Editing a minibinder against acylphosphatase

The target is a eukaryotic acylphosphatase: MLDWSFWLLSVMSMLRACEFEVFGRVQGVFFRKYASNYAKELGVVGWVKNTDRGTVCGAVEGKEEAVDLFKKWLSTTGSPKSRIDRCLFKSEKPIANTSFTDFSIRR

The starting design is a 78-residue minibinder: DSEAEEEALLERIMIKIDDEAEDTDDPVEIRRIVMKHARELKASDKAARFLLDYDFDLGAELRALKAAASGGGRRRQQ

Predicted complex (target, then binder):
Amino acid sequence: MLDWSFWLLSVMSMLRACEFEVFGRVQGVFFRKYASNYAKELGVVGWVKNTDRGTVCGAVEGKEEAVDLFKKWLSTTGSPKSRIDRCLFKSEKPIANTSFTDFSIRR
Amino acid sequence: DSEAEEEALLERIMIKIDDEAEDTDDPVEIRRIVMKHARELKASDKAARFLLDYDFDLGAELRALKAAASGGGRRRQQ
């Protein structure tokens, strides 16, 4: 009984990875700065950058529940002056190990 | 200068400020970065109000510069 409970908790805490692109008024609104601060609060790793298309893109890895919270923030909240029109998530997969050691802003 | 040209300039300057402020969380340093670029914005009411919505300290600094240029010492009401 306890072994199954610990196994379930272990499975529920699996690491996840995804890539994202956020569309809207997301550049020049400190979006990446707020994203980086929230990522560090959640304990997720990855990166975020501005694109030439006026979007913000990146990758995030961490515990499934923390990645889910980060994805919700990207799609519903953003920085205070942002307007999120849509958010695409891709390459969503479980991972055994993270590919990054921190959450960074790329140029 | 058209309204579209002013908007493009503001957008370009805000992206520069956003990029330069990425390396710091220190509000004093963020204020310095904003002030460095303020001259390009021509200190317009539009630019000042845009910045006030992100950070009290950033917007207050720009508003103070505009007030000093007009000879007024009016403090922020809200």
């Amino acid at each position: 009984m306890l072994d199954w409970s610990f196994w379930l908790l272990s499975v529920m805490s699996m690491l996840r990875a995804c890539e994202f692109e956020v569309f809207g008024r997301v550049q020049g609104v400190f979006f990446r700065k707020y994203a980086s601060n929230y990522a560090k609060e959640l304990g997720v790793v990855g990166w975020v950058k501005n694109t030439d298309r006026g979007t913000v893109c990146g990758a995030v890895e961490g515990k499934e529940e923390a990645v889910d919270l980060f994805k919700k923030w990207l799609s519903t909240t953003g920085s205070p002056k942002s307007r999120i029109d849509r958010c695409l998530f891709k390459s969503e997969k479980p991972i055994a190990n993270t590919s990054f050691t921190d959450f960074s802003i790329r140029r | 200068d058209s309204e579209a040209e002013e908007e493009a300039l503001l957008e370009r300057i805000m992206i520069k400020i956003d990029d330069e402020a990425e390396d710091t969380d220190d509000p004093v340093e963020i204020r310095r970065i904003v002030m460095k670029h303020a001259r390009e914005l021509k200190a317009s009411d539009k630019a000042a109000r845009f910045l006030l919505d992100y950070d009290f300290d950033l917007g207050a600094e720009l508003r103070a510069l505009k007030a000093a240029a007009s000879g007024g010492g009016r403090r922020r009401q809200q």

All structures and effects on binding described here come from computational prediction, and none has been measured in a lab.

E22→A/F56→L is predicted to be helpful. The starting design has no reliable placement on the target, whereas this mutant does. Binder A22, in helix 1, rests against target I105 and makes a backbone hydrogen bond to target K33. L56, in helix 3, finds no lasting partner. This comparison cannot divide the credit, and both edits are kept in the new incumbent, the best design so far.

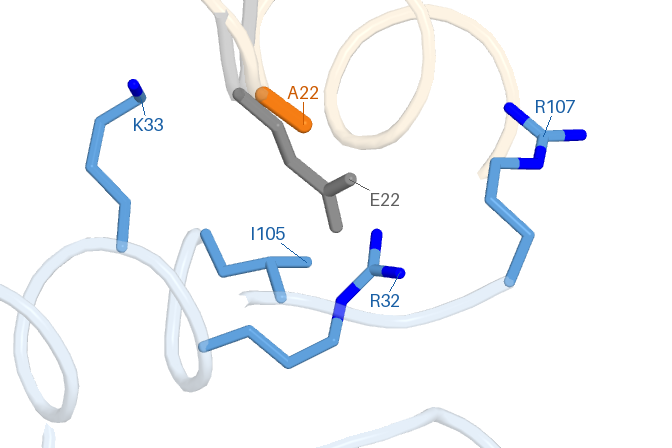
E22→A near target R32, K33, I105 and R107, with the old side chain gray, the new one orange and target residues blue. Throughout, dashed lines are the polar contacts of just the one model drawn; the text follows the consensus of the predictions, so the two can differ.

M14→K is predicted to be severely damaging. The binder's helix 1 methionine lies against target G28, and with lysine the model can no longer settle on a bound arrangement. A charged tip is probably a poor match for the exposed backbone of a glycine. M14 stays.

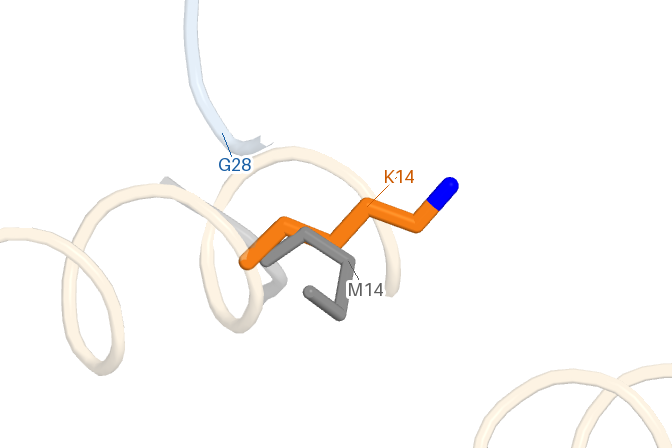
M14→K beside target G28.

A4→S is predicted to be harmless. Neither side chain at this early helix 1 position keeps in touch with the target, so the added hydroxyl has little to affect. The incumbent is unchanged.

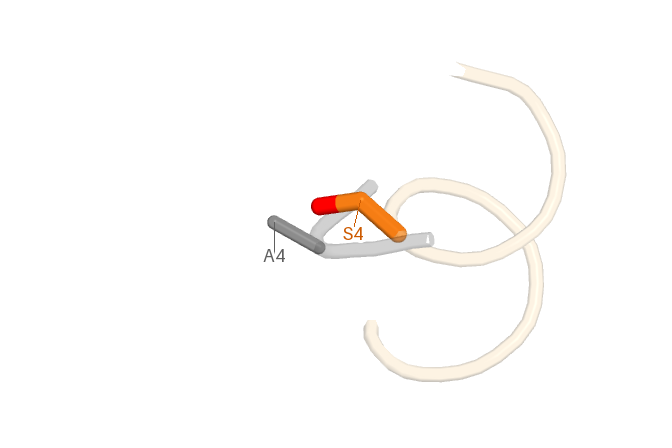
A4→S, with no target residue close enough to draw.

Y54→F is expected to enhance affinity. In binder helix 3, the tyrosine only grazes target V29 and K81, while phenylalanine nestles among V29, F30, Y34, P80 and K81. Binder M14 and L56 also gain contact with target F30. Removing the hydroxyl plausibly lets the ring enter this largely nonpolar patch without burying a polar group. The mutant becomes the incumbent.

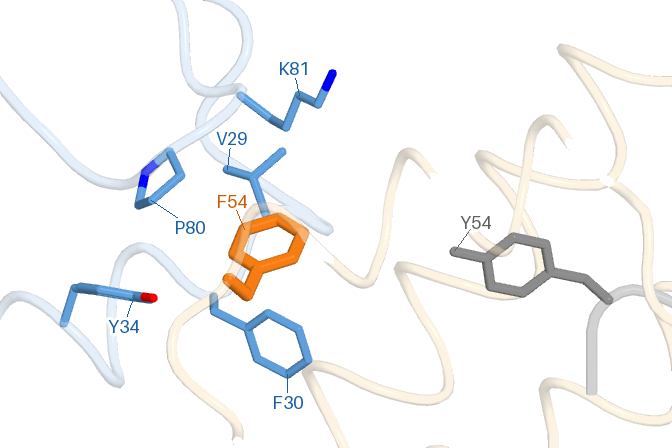
Y54→F with target V29, F30, Y34, P80 and K81, the old binder overlaid on the new pose.

M14→F/A22→E scores far below the incumbent. Binder M14 had been touching target G28 and F30, and A22 touching target I105, but the mutant has no dependable docking position. Either the rigid ring or the restored glutamate could be responsible, and both are dropped.

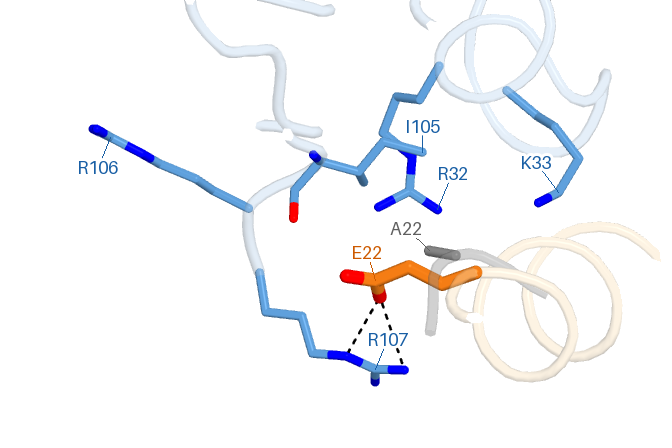
A22→E near target R32, K33, I105, R106 and R107.

For D19→E/A21→Q, both in helix 1, the predicted effect is strongly negative. Binder E19 keeps the aspartate's salt bridge to target R32, adds one to R107, and hydrogen bonds with N50 and, through backbone, R107. Binder Q21 retains a backbone hydrogen bond to target K33 and leans on F30 and K33, while binder I30 loses touch with K33. These mostly added contacts do not explain the drop, and neither edit can be singled out. The pair is discarded.

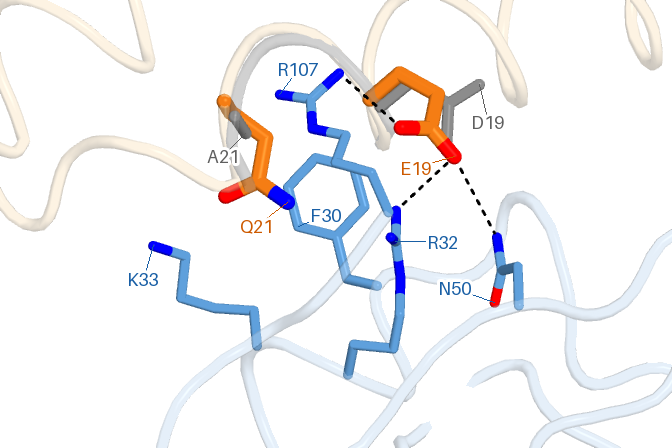
D19→E/A21→Q with target F30, R32, K33, N50 and R107.

M14→S is predicted to be very harmful. Serine still meets target G28 but no longer reaches F30. Elsewhere, binder F50 and D53 come away from target K81, breaking the D53 salt bridge. Together with the lysine result, this suggests that position 14 needs both length and nonpolar character, so methionine remains.

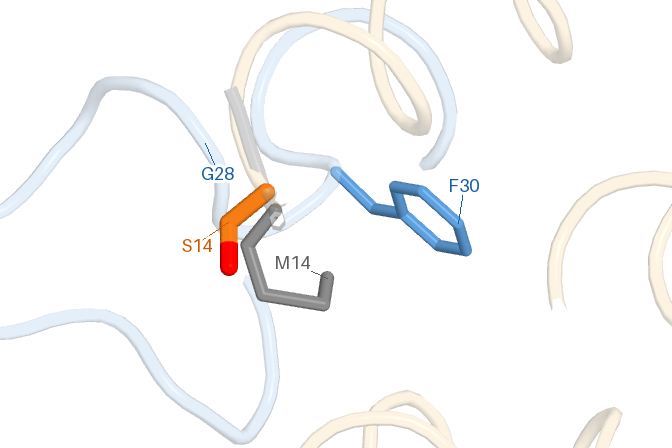
M14→S beside target G28 and F30.

F54→Q is expected to reduce affinity sharply. Of the target patch that the ring covers, glutamine holds only K81, giving up V29, F30, Y34 and P80. The salt bridge from binder D25 to target K40 also goes, as does the contact of binder I30 with target K33. A polar amide seems unable to replace a hydrophobic ring here, and F54 is retained.

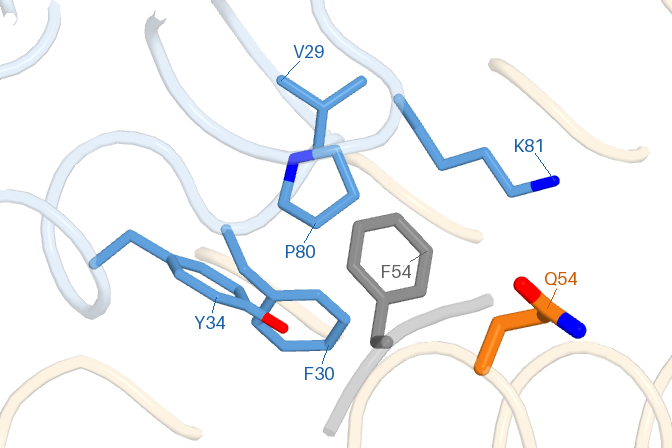
F54→Q with target V29, F30, Y34, P80 and K81.

D18→L scores far below the incumbent. This helix 1 aspartate sits against a target loop, hydrogen bonding to the backbone of G28, V29 and F30 and forming a salt bridge with target R32. A run of backbone NH groups beside an arginine is a classic site for an anion. Leucine is similar in size but offers neither charge nor hydrogen bond acceptors, which likely explains why no convincing complex is predicted. It is not adopted.

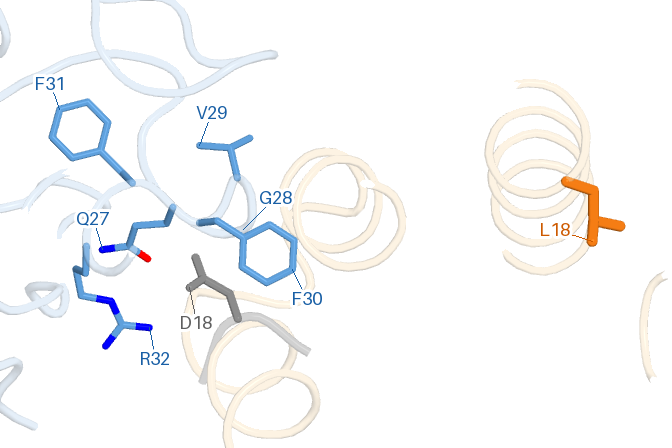
D18→L with target Q27 through R32, the mutant overlaid on the earlier design's pose.

D18→V/D53→N is predicted to be highly damaging. Valine removes the carboxylate from the same target loop, and asparagine neutralizes the helix 3 residue that pairs with target K81. Again the binder's placement becomes uncertain. Given the leucine result, losing D18 may be enough, although the share of D53→N is unknown. Both aspartates stay.

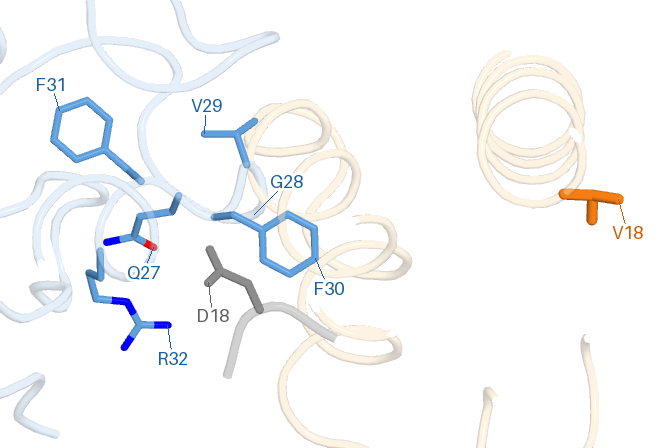
D18→V with target Q27 through R32, the mutant overlaid on the earlier design's pose.

D18→E also has a large negative predicted effect. Glutamate preserves the salt bridge to target R32, but its hydrogen bonds go to the backbone of G28, F30 and F31, trading away V29. Binder F54 also loses target P80. The extra methylene may force a different fit that carries over to helix 3. Charge alone appears insufficient, and the incumbent keeps D18.

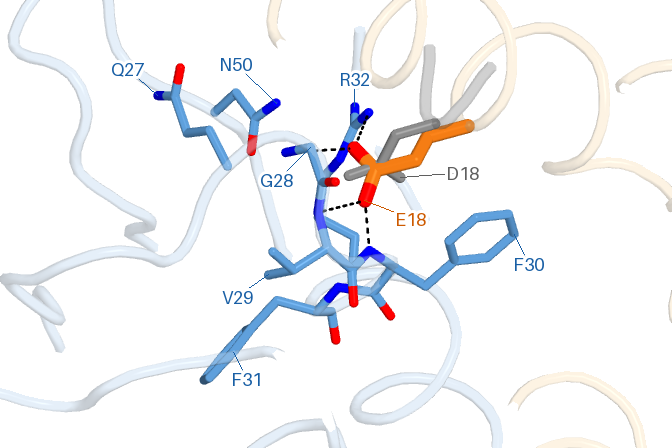
D18→E with target Q27 through R32 and N50.

F54→M is predicted to be harmful, though less so than glutamine. Methionine holds on to target V29 and F30 but misses Y34, P80 and K81, and the bridge from binder D25 to target K40 disappears. Hydrophobicity seems to do part of the job, with a broad, wholly nonpolar ring filling the site best. The edit is set aside.

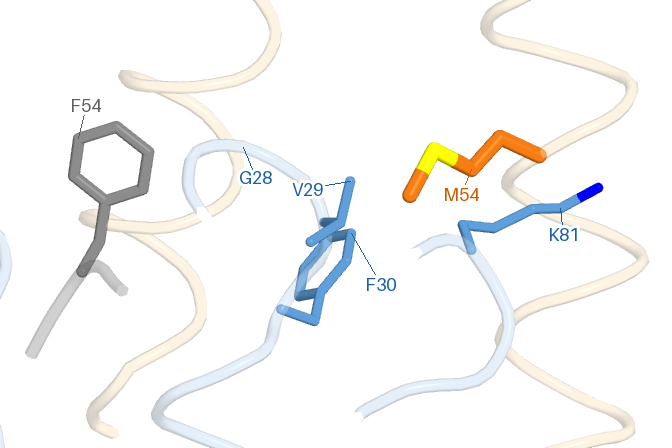
F54→M with target G28, V29, F30 and K81, the old binder overlaid on the new pose.

A22→E on its own scores below the incumbent. Glutamate keeps the contact with target I105 and adds salt bridges to R32 and R107, so the contacts give no clear reason for the loss. This reversal does suggest that E22→A contributed to the first gain. It is also milder than M14→F/A22→E, implying that phenylalanine at 14 added harm there. Alanine remains.

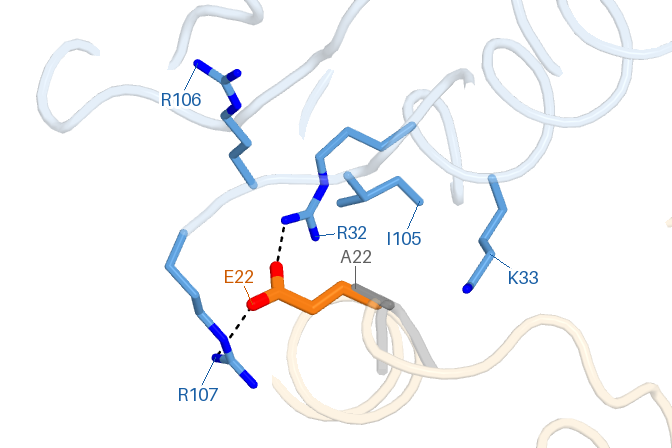
A22→E near target R32, K33, I105, R106 and R107.

D55→F is predicted to be highly advantageous. The helix 3 aspartate had a backbone hydrogen bond to target Y34, whereas phenylalanine lies against target G28 and F30, and the binder shifts position. Binder I15 now meets target Q27, A21 meets F30 and L58 meets V29. In exchange, binder M14 and I17 leave target F30, and binder D25 loses its bridge to target K40. Replacing a charge with a ring beside this nonpolar loop surface probably helps, though the gain may belong to the whole rearrangement. This mutant takes over as the incumbent.

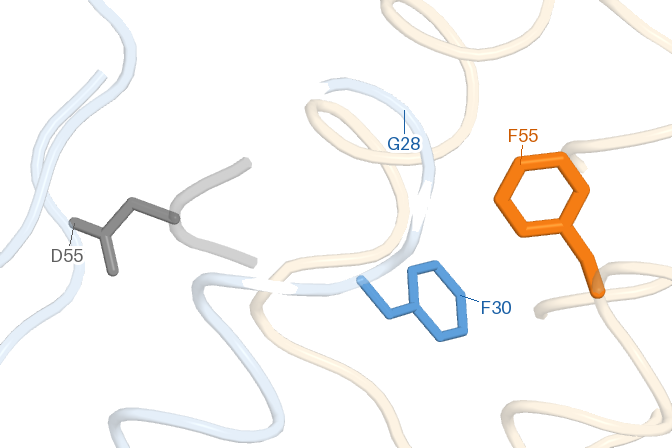
D55→F beside target G28 and F30, the old binder overlaid on the new pose.

E61→R is predicted to be tolerated, with little net change. Both side chains at this helix 3 position touch target P80. Arginine brings a positive charge close to target K81, but binder D57 gains a salt bridge to that lysine, and the two effects may cancel. E61 is kept.

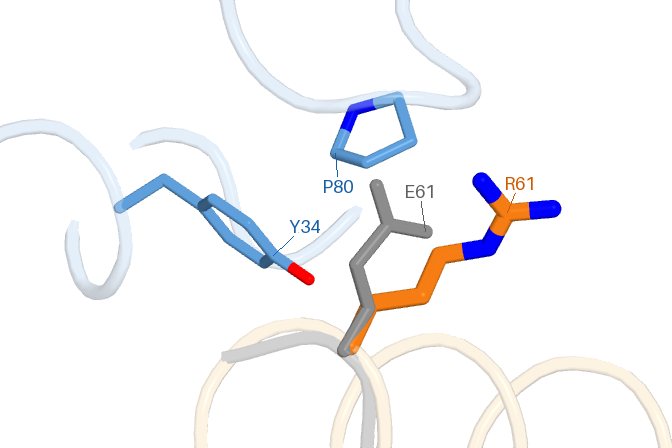
E61→R near target Y34 and P80.

R76→K scores about level with the incumbent. It swaps one positive residue for another in the binder's tail, where neither makes a persistent target contact. The edit is not carried forward.

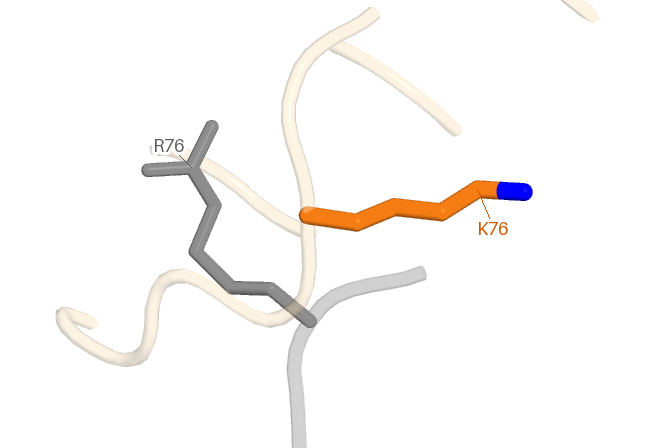
R76→K, the old binder overlaid on the new pose, with no target residue close enough to draw.

F55→H is predicted to be harmless. Histidine stays against target F30 and replaces the nonpolar contact at G28 with a hydrogen bond to that residue's backbone. A flat ring next to F30 may be what matters, with some polarity allowed. As there is no clear gain, F55 stays.

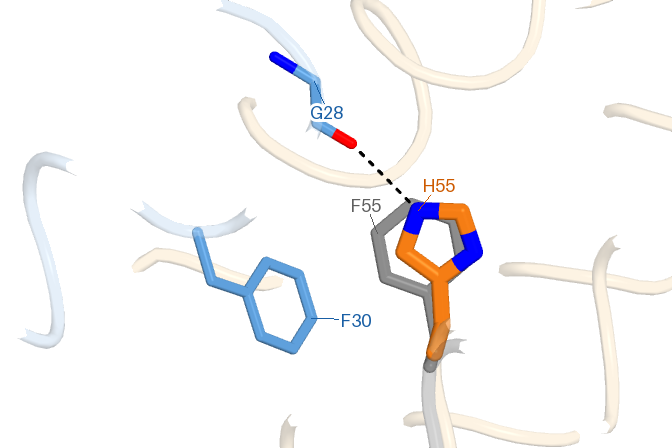
F55→H beside target G28 and F30.

The best design overall carries E22→A/Y54→F/D55→F/F56→L. It scores far above the start and has a confidently predicted interface.

Its sequence is: DSEAEEEALLERIMIKIDDEAADTDDPVEIRRIVMKHARELKASDKAARFLLDFFLDLGAELRALKAAASGGGRRRQQ

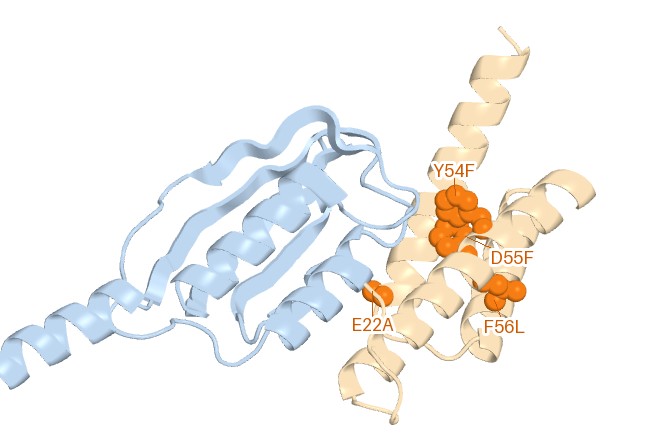
The final complex, with the target pale blue, the binder pale orange and side chains that differ from the start as orange spheres.

For this target, the predictions favor an aspartate at binder position 18, engaging the backbone of target G28, V29 and F30 and the charge of R32. They also favor nonpolar cover around that loop: methionine at binder 14 against target G28, phenylalanine at 54 against V29 and K81, and phenylalanine or histidine at 55 against F30. Small alanine is preferred to glutamate at binder 22, beside target I105.

In the final model, binder L58 spans target V29, F30, Y34, P80 and K81, with binder L62 and L65 extending the cover over Y34. Binder D19, D23 and D25 pair with target R32, R107 and K33, respectively. None of these binder positions was edited alone, so their preferences are less certain. Positions 4, 61 and 76 accept the substitutions tried.

The predictions argue against lengthening or neutralizing binder D18, putting a charged, small or probably aromatic residue at 14, and making 54 polar or flexible. They also warn against adding longer acidic side chains just to reach the target's arginines, since the mutants that gain those salt bridges score lower.